The target is large ribosomal subunit protein bL21 from Rubrobacter xylanophilus.

Target sequence: MYAVVKSGGKQYRVRQGDELLVERLAGEVGDRVELPVSLRAEEGVLDLEPRTARAEILEHLRGEKLKVYKYKPKKGYRRKKGHRQALTRIRVVEV

Starting nanobody, numbered sequentially along the chain: DVQLQASGGGSVQAGGSLRLSCVASQNIFDRYEVGWYRQVPGSQRERVALIKDVIITYAGSVEGRFTISRDNAKNSIYLQMNNLKPEDSAVYYCRAAGYSEYWGQGTQVTVSS

Predicted starting complex, target first:
């Protein structure tokens, strides 16, 4: 059984117990969140009724900062700029 | 400026229910992070329930018992509190935060055992 949940303009296929990173959510570690469910599937049967999935906030973090190779770009280089996404790790409690 | 008015508090026995309401003087709840906080004397205000965009967040201590909702047509948010416990006794404040931050004056909830 799985559900497709929406968060931060993205969708995630999740099952109970899954951990995933999503765009930063409001709240603090230990809080419960309700995420909109687009679809839920059980034993090959799809359920499109509006529902919510529940998850717990485990941590807030930022994505890995990309290396800054300098303010002087080089031919054939990897272009880098300091970039960190504000993220939240959650554990799915119930789908 | 924007004013928030919370109401609906009262005294109930443990296991009882209450519904809090918070009305804004302007149309702000659809664009702000909104929700409910509570405070016991001598403690900091603690989060109870929040809505940001379409995501709802609850403190673990109230999950499954409290339900936050928003009615943008009435400039209101609500907190349905079921299965109340003595530890839920507090002054409950509504809050809206975005470009600016606004707090209601609070409404007292008292749960007797």
């Amino acid at each position: 059984m799985y559900a497709v949940v929406k968060s931060g303009g993205k969708q995630y296929r999740v099952r109970q117990g899954d951990e995933l990173l999503v765009e930063r959510l409001a709240g603090e570690v230990g809080d419960r969140v309700e995420l909109p469910v687009s679809l839920r599937a059980e034993e090959g049967v799809l359920d499109l009724e509006p529902r919510t999935a529940r998850a717990e906030i485990l941590e807030h973090l930022r994505g890995e900062k990309l290396k800054v190779y300098k303010y002087k770009p080089k031919k054939g280089y990897r272009r880098k700029k300091g970039h960190r996404q504000a993220l939240t790790r959650i554990r799915v409690v119930e789908v | 400026d924007v004013q928030l008015q919370a109401s609906g508090g009262g005294s109930v026995q443990a296991g009882g229910s209450l519904r809090l309401s918070c009305v804004a003087s302007q149309n702000i709840f659809d664009r702000y992070e909104v929700g409910w906080y509570r405070q016991v004397p001598g403690s900091q205000r603690e989060r109870v329930a929040l809505i940001k965009d379409v995501i709802i967040t609850y403190a673990g201590s109230v999950e499954g018992r409290f339900t936050i909702s928003r009615d943008n047509a009435k400039n209101s948010i609500y907190l349905q509190m079921n299965n109340l416990k003595p530890e839920d006794s507090a002054v409950y404040y509504c809050r809206a935060a975005g470009y600016s931050e606004y707090w209601g004056q609070g409404t007292q909830v008292t749960v007797s055992s």

Every structure and outcome described here is computed, and none has been measured.

The first trial makes two CDR2 swaps, I55D and Y58W, in the starting nanobody, which is the template until a variant outperforms it. Binder I55 rests against target L25 and L35, while Y58 forms a backbone hydrogen bond with target R32 and leans on E34. Predicted affinity falls, and the variant has no reliable placement on the target. Putting a charge between leucines is probably costly, though the bulkier tryptophan may share the blame.

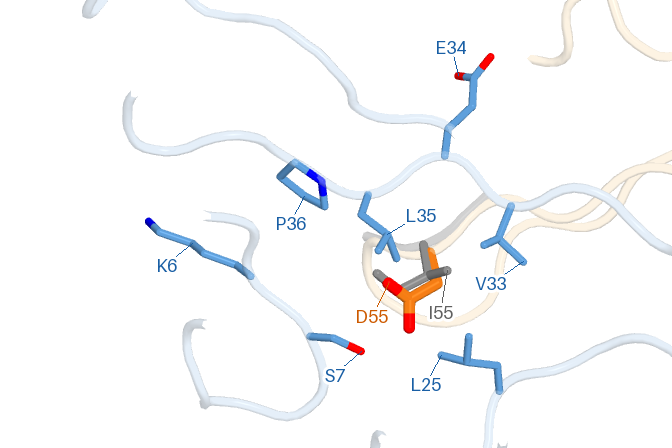
I55D, overlaid on the template's pose near target L25, L35 and P36, with the old side chain gray, the new one orange and target residues blue. Throughout, dashed lines are the polar contacts of just the one model drawn; only those that persist from model to model count as bonds in the text.

Trial 2 tests T57S in CDR2. The threonine hydrogen-bonds to the backbone of target A26 and sits against D31 and V33. The variant underperforms in silico, and its position on the target is uncertain. Serine keeps the hydroxyl but lacks the methyl group, which suggests that nonpolar bulk matters here.

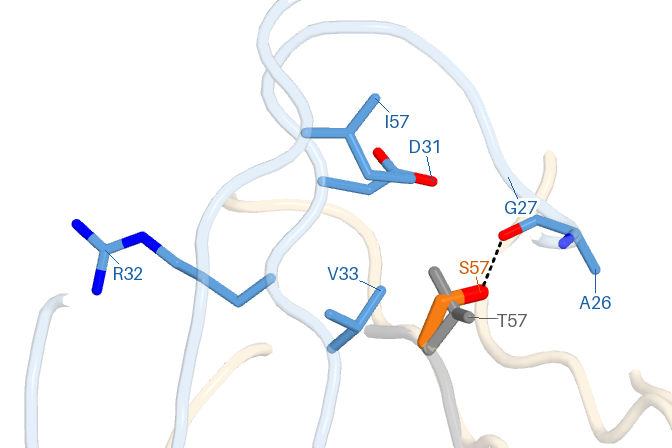
T57S beside target A26, D31 and V33.

Trial 3 combines T57S with I56L. Binder I56 pairs through its backbone with target E34, next to the contacts of T57 with A26, D31 and V33. The predicted effect is negative, and no dependable complex emerges. Since T57S is unfavorable by itself, this says little about leucine at 56.

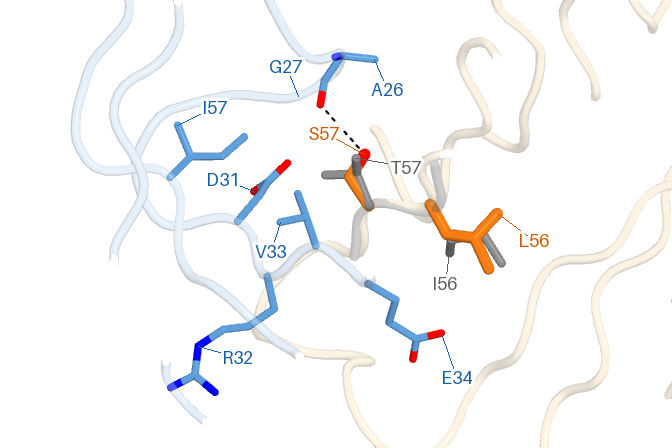
I56L and T57S with target A26, D31, R32, V33 and E34.

Trial 4 turns to CDR1 with E33A, replacing a glutamate that only grazes target A26. Predicted affinity drops, and the binding geometry is unresolved. So faint a contact hardly explains the result, although alanine may be too short to reach the target or support neighboring binder residues.

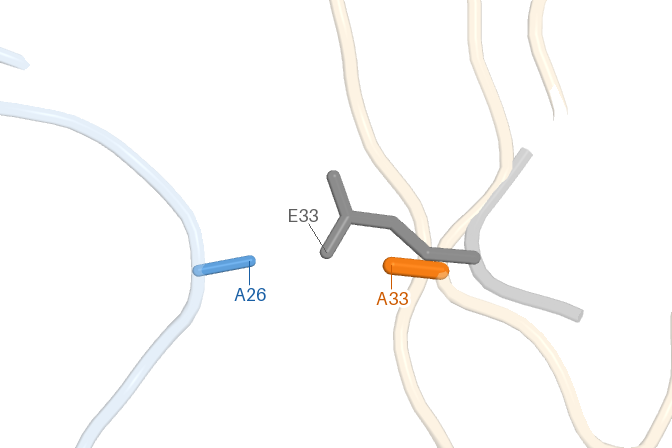
E33A near target A26.

Trial 5 pairs E33D with T57S, shortening both the residue that brushes target A26 and the one that hydrogen-bonds to its backbone. This variant underperforms in silico and finds no settled position. The serine could account for that alone, so the effect of aspartate remains unknown.

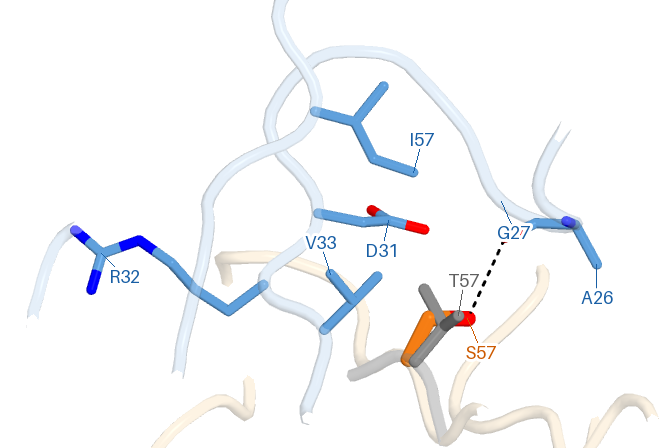
T57S among target A26, G27, D31 and V33.

In trial 6, T57V puts a methyl in place of the hydroxyl of threonine, the residue bonded to the target A26 backbone and touching D31 and V33. Predicted affinity falls, with no trustworthy model of the complex. Valine has nearly the same shape, so it plausibly gives up the hydrogen bond without adding enough bulk to compensate.

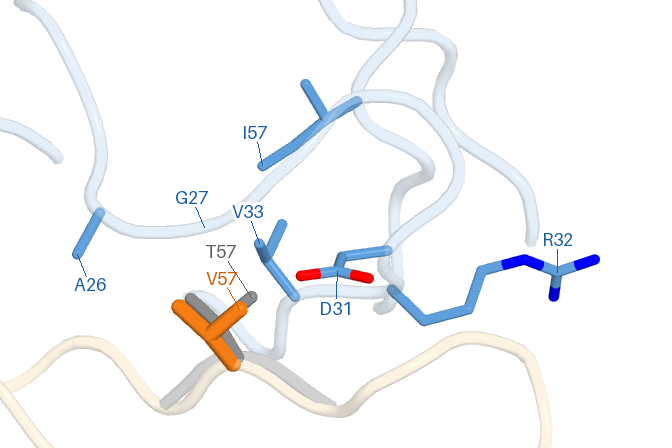
T57V next to target A26, D31 and V33.

Trial 7 introduces L50P and Y58I in CDR2. The leucine contacts target A26, and the tyrosine lies along E34 while its backbone bonds to R32. The predicted effect is negative, and the nanobody cannot be placed with confidence. Proline may distort the binder's strand, and isoleucine lacks the broad face of tyrosine, but the two effects cannot be separated.

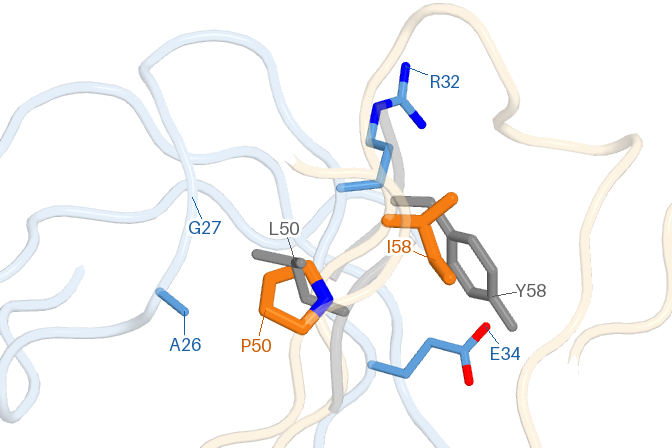
L50P and Y58I with target A26, G27, R32 and E34.

Trial 8 makes the swap K52G, removing a CDR2 side chain that rests on target A26. The variant underperforms in silico, without a well-defined binding mode. Glycine offers no side chain for contact and may also make the loop too flexible.

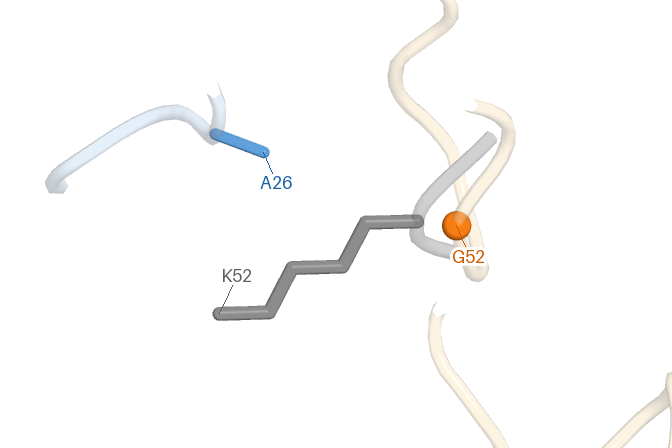
K52G near target A26, overlaid on the template's pose.

Trial 9 tries A59D, at a CDR2 position in marginal contact with target D31. Predicted affinity declines, and the arrangement of the complex is uncertain. Repulsion between the new aspartate and the target's is a reasonable explanation.

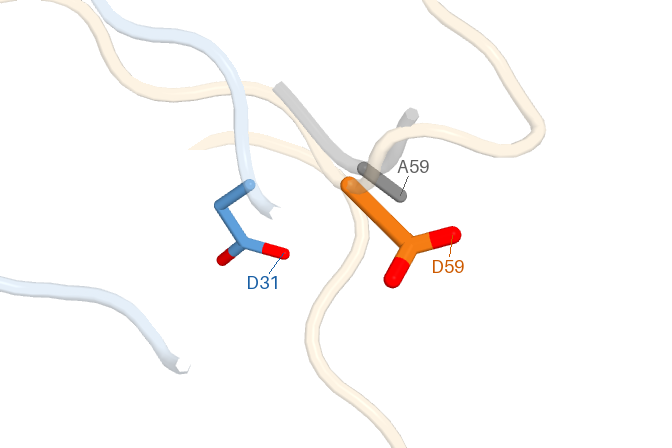
A59D beside target D31.

Trial 10 tests I56T. The isoleucine's contact is its backbone hydrogen bond to target E34. Predicted affinity rises sharply, and this variant becomes the template. Threonine keeps the backbone pairing and adds a hydrogen bond to E34, while binder E33 settles more closely against target A26. A polar side chain probably suits the neighboring glutamate better than a hydrocarbon does, and threonine retains the branched shape that favors a strand.

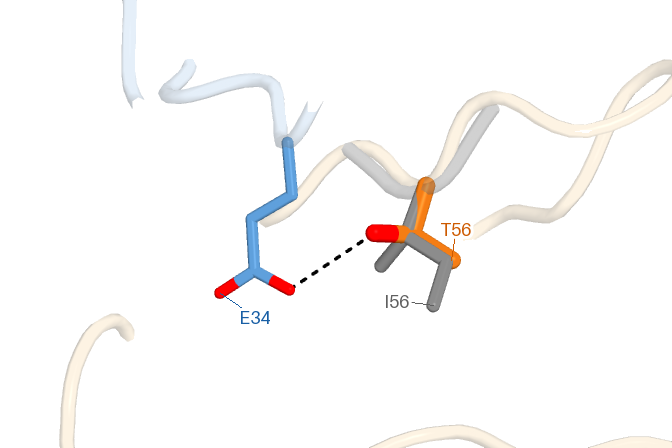
I56T alongside target E34.

Trial 11 adds V54E and A59I in CDR2. Binder V54 sits against target P36, and A59 just reaches D31. The pair outperforms the template in silico, and both swaps are carried forward. Binder E54 only skims target E34 and P36, I59 still hardly meets D31, and binder K52 and T57 lose close packing with target A26. These contacts do not explain the gain, and neither swap can be credited alone.

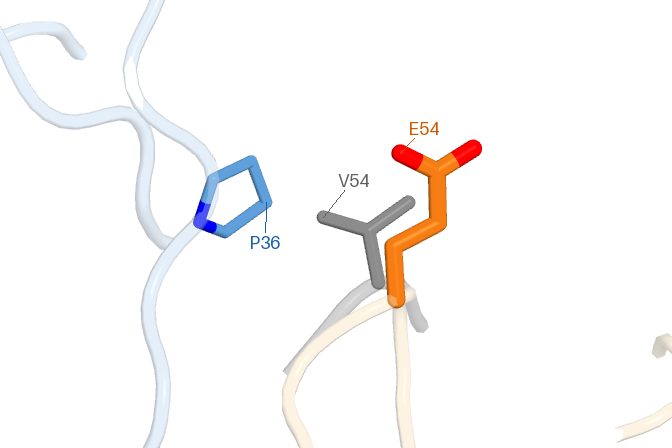
V54E near target P36.

Trial 12 brings T56Y and I59T. Binder T56 bonds to target E34 through both backbone and side chain, while I59 lightly touches D31. The predicted effect is negative. Y56 preserves only the backbone bond, and T59 stays at the fringe of D31. Framework R47 gains contact with target G27 and a salt bridge to E28, evidently without making up the difference. An aromatic ring may suit position 56 poorly, but the swap at 59 could equally be responsible.

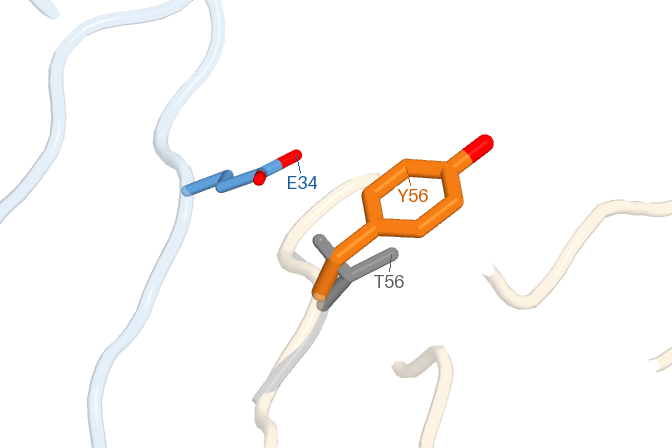
T56Y alongside target E34.

Trial 13 makes the swap T57I, at the residue that hydrogen-bonds to the target A26 backbone and contacts D31 and V33. Predicted affinity falls. Isoleucine fits against all of those residues but cannot form the hydrogen bond. Elsewhere, binder R47 loses its packing against target E28, T56 its side-chain bond to E34, and E63 its salt bridge to R32. In this template, the larger side chain seems to unsettle the surrounding polar contacts.

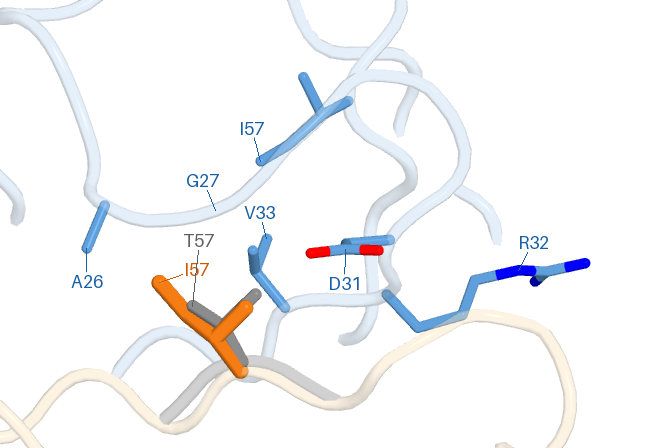
T57I among target A26, D31 and V33.

Trial 14 tests T56K, replacing the threonine whose backbone and side chain both bond to target E34. Predicted affinity is essentially unchanged, so the template keeps T56. Lysine maintains the backbone bond alone. Binder K52 regains contact with target A26, and I55 gains contact with P36 while leaving S7. Threonine's extra hydrogen bond is therefore dispensable, perhaps because a positive charge near E34 serves about as well, although no salt bridge appears.

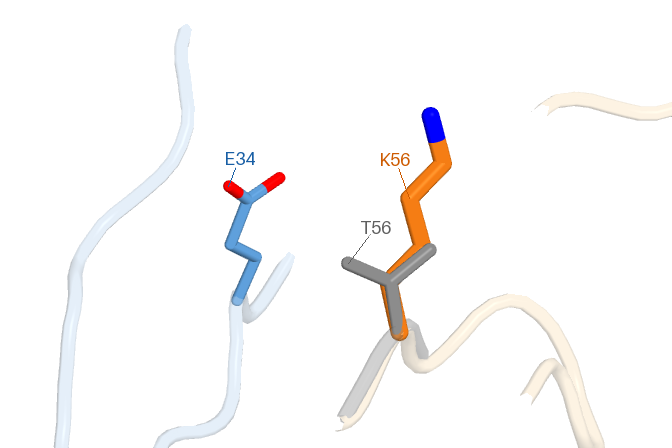
T56K alongside target E34.

In trial 15, K52R replaces a lysine that now only brushes target A26. The variant underperforms in silico. Arginine nevertheless lies against A26 and hydrogen-bonds to the backbone of target R24. The added contacts do not account for the outcome, and they show that a new hydrogen bond need not improve a design.

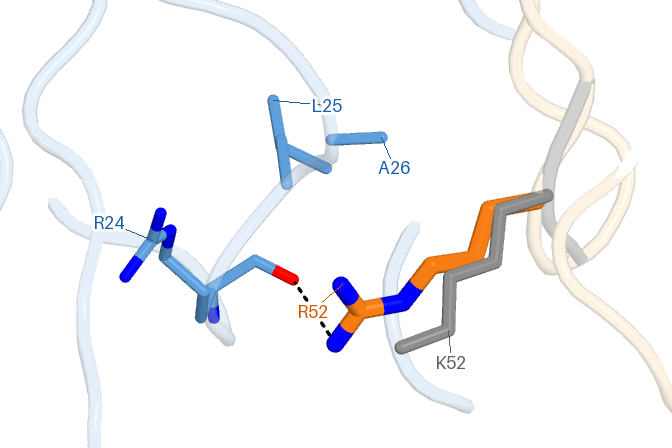
R52 from the K52R swap with target R24, L25 and A26.

Trial 16 combines K52F with I55A. The lysine is at the edge of target A26, while the isoleucine nestles against S7, L25 and L35. Predicted affinity falls steeply, and no reliable complex is found. Alanine would leave much of the leucine patch uncovered and phenylalanine may crowd the area around A26, but either could dominate.

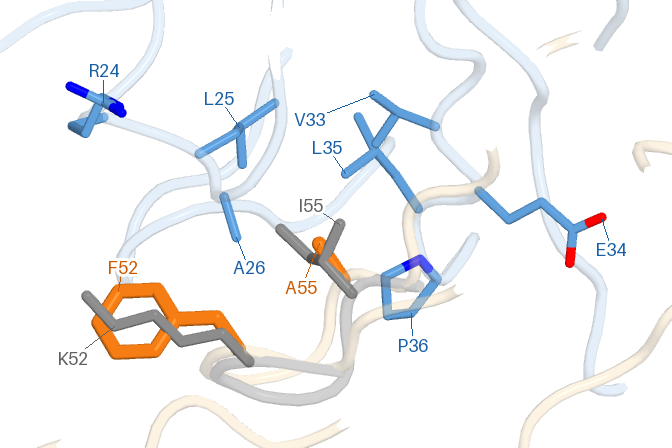
K52F and I55A with target L25, A26, L35 and P36.

Trial 17 changes CDR2 with L50Y, K52R, E54Q and Y58R. Binder L50 rests on target A26, K52 grazes it, and E54 skims E34 and P36. Y58 bonds to the target R32 backbone and lies against E34. The predicted effect is strongly negative, leaving the binding mode undefined. K52R is already unfavorable alone. Tyrosine may also be too large at 50, and arginine at 58 brings positive charge near target R32, but the loss cannot be apportioned.

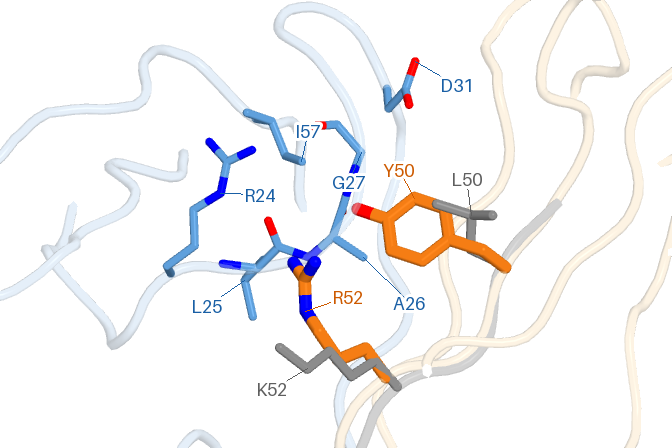
L50Y and K52R near target R24, L25 and A26, overlaid on the template's pose.

Trial 18 joins T56K and T57I with two CDR3 swaps, A97K and Y99D. Binder T56 bonds to target E34, and T57 bonds to the A26 backbone while touching D31 and V33. Neither CDR3 residue has a persistent target contact. Predicted affinity rises, and all four swaps enter the template. K56 keeps the backbone pairing with target E34, I57 lies against A26, D31 and V33, and K97 and D99 still make no lasting contact.

Singly, T56K is neutral and T57I unfavorable, so the gain presumably comes from their combination or from an indirect effect of CDR3. The contacts do not say which. A swap's value can depend on the rest of the sequence.

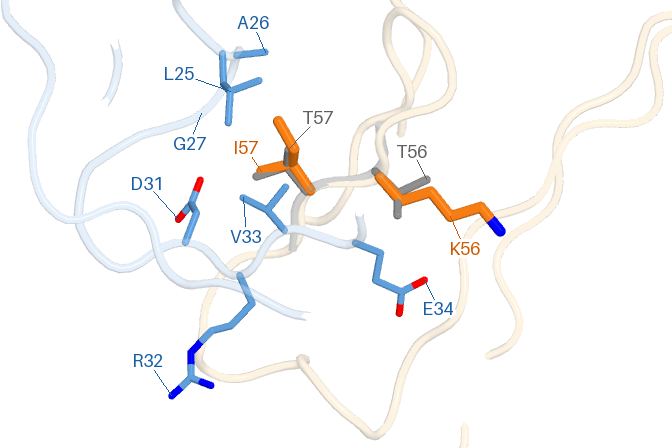
T56K and T57I with target A26, D31, V33 and E34.

Trial 19 tests E33L, where the CDR1 glutamate makes only glancing contact with target A26. The variant outperforms the template in silico and replaces it. Leucine sits firmly against A26. It probably offers a better nonpolar partner for alanine's methyl group, with the reach that the earlier E33A lacks.

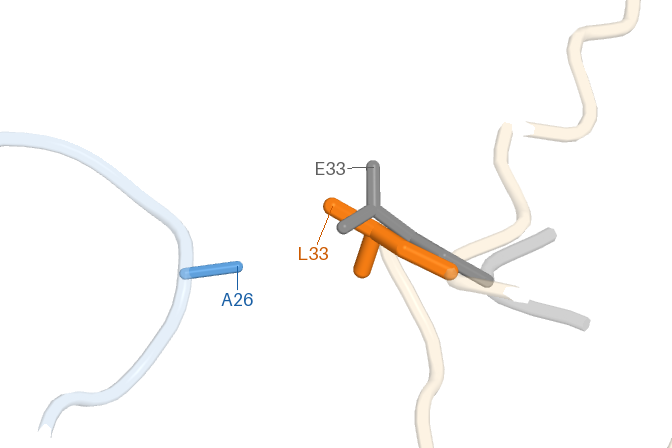
E33L beside target A26.

This last template is the best design overall, with a confidently modelled interface and predicted affinity far above that of the start. It carries E33L, V54E, I56K, T57I, A59I, A97K and Y99D.

Final sequence: DVQLQASGGGSVQAGGSLRLSCVASQNIFDRYLVGWYRQVPGSQRERVALIKDEIKIYIGSVEGRFTISRDNAKNSIYLQMNNLKPEDSAVYYCRAKGDSEYWGQGTQVTVSS

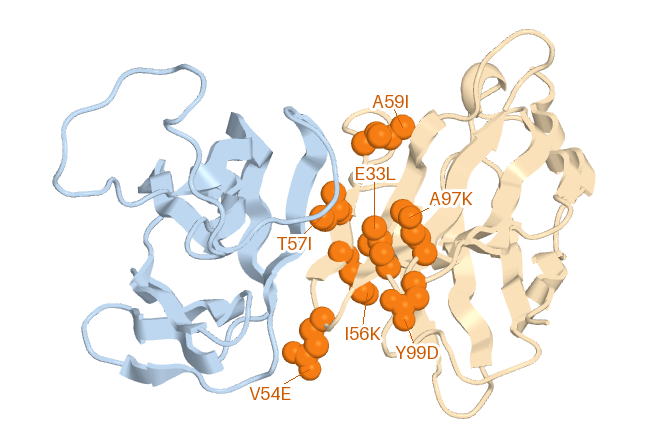
The whole final complex, with the target pale blue, the binder pale orange and the side chains that differ from the start as orange spheres.

The predictions favor a binder that lays CDR2 along the target strand from D31 to P36, with backbone hydrogen bonds from binder 56 to target E34 and from binder 58 to target R32. Position 56 does best with a polar or positive side chain, threonine or lysine. Tyrosine remains at 58, though its replacements are tested only alongside other swaps.

Nonpolar side chains flank this pairing. Binder L33 and L50 cover target A26, and I55 meets S7 and L35. Position 57 fills the space by target A26, D31 and V33, where threonine is preferred to serine, valine and isoleucine as single swaps, and isoleucine is favored only together with K56, K97 and D99. Charged residues complete the modelled interface: framework R47 forms a salt bridge with target D31, framework E63 with R32 and R54, and E54 in CDR2 with K6.

The predictions argue against shrinking binder residues 33, 52 or 57, against arginine at 52, and against aspartate at 59 beside target D31. With less certainty, because those swaps come in combination, they also disfavor a small or charged residue at 55 and proline or tyrosine at 50.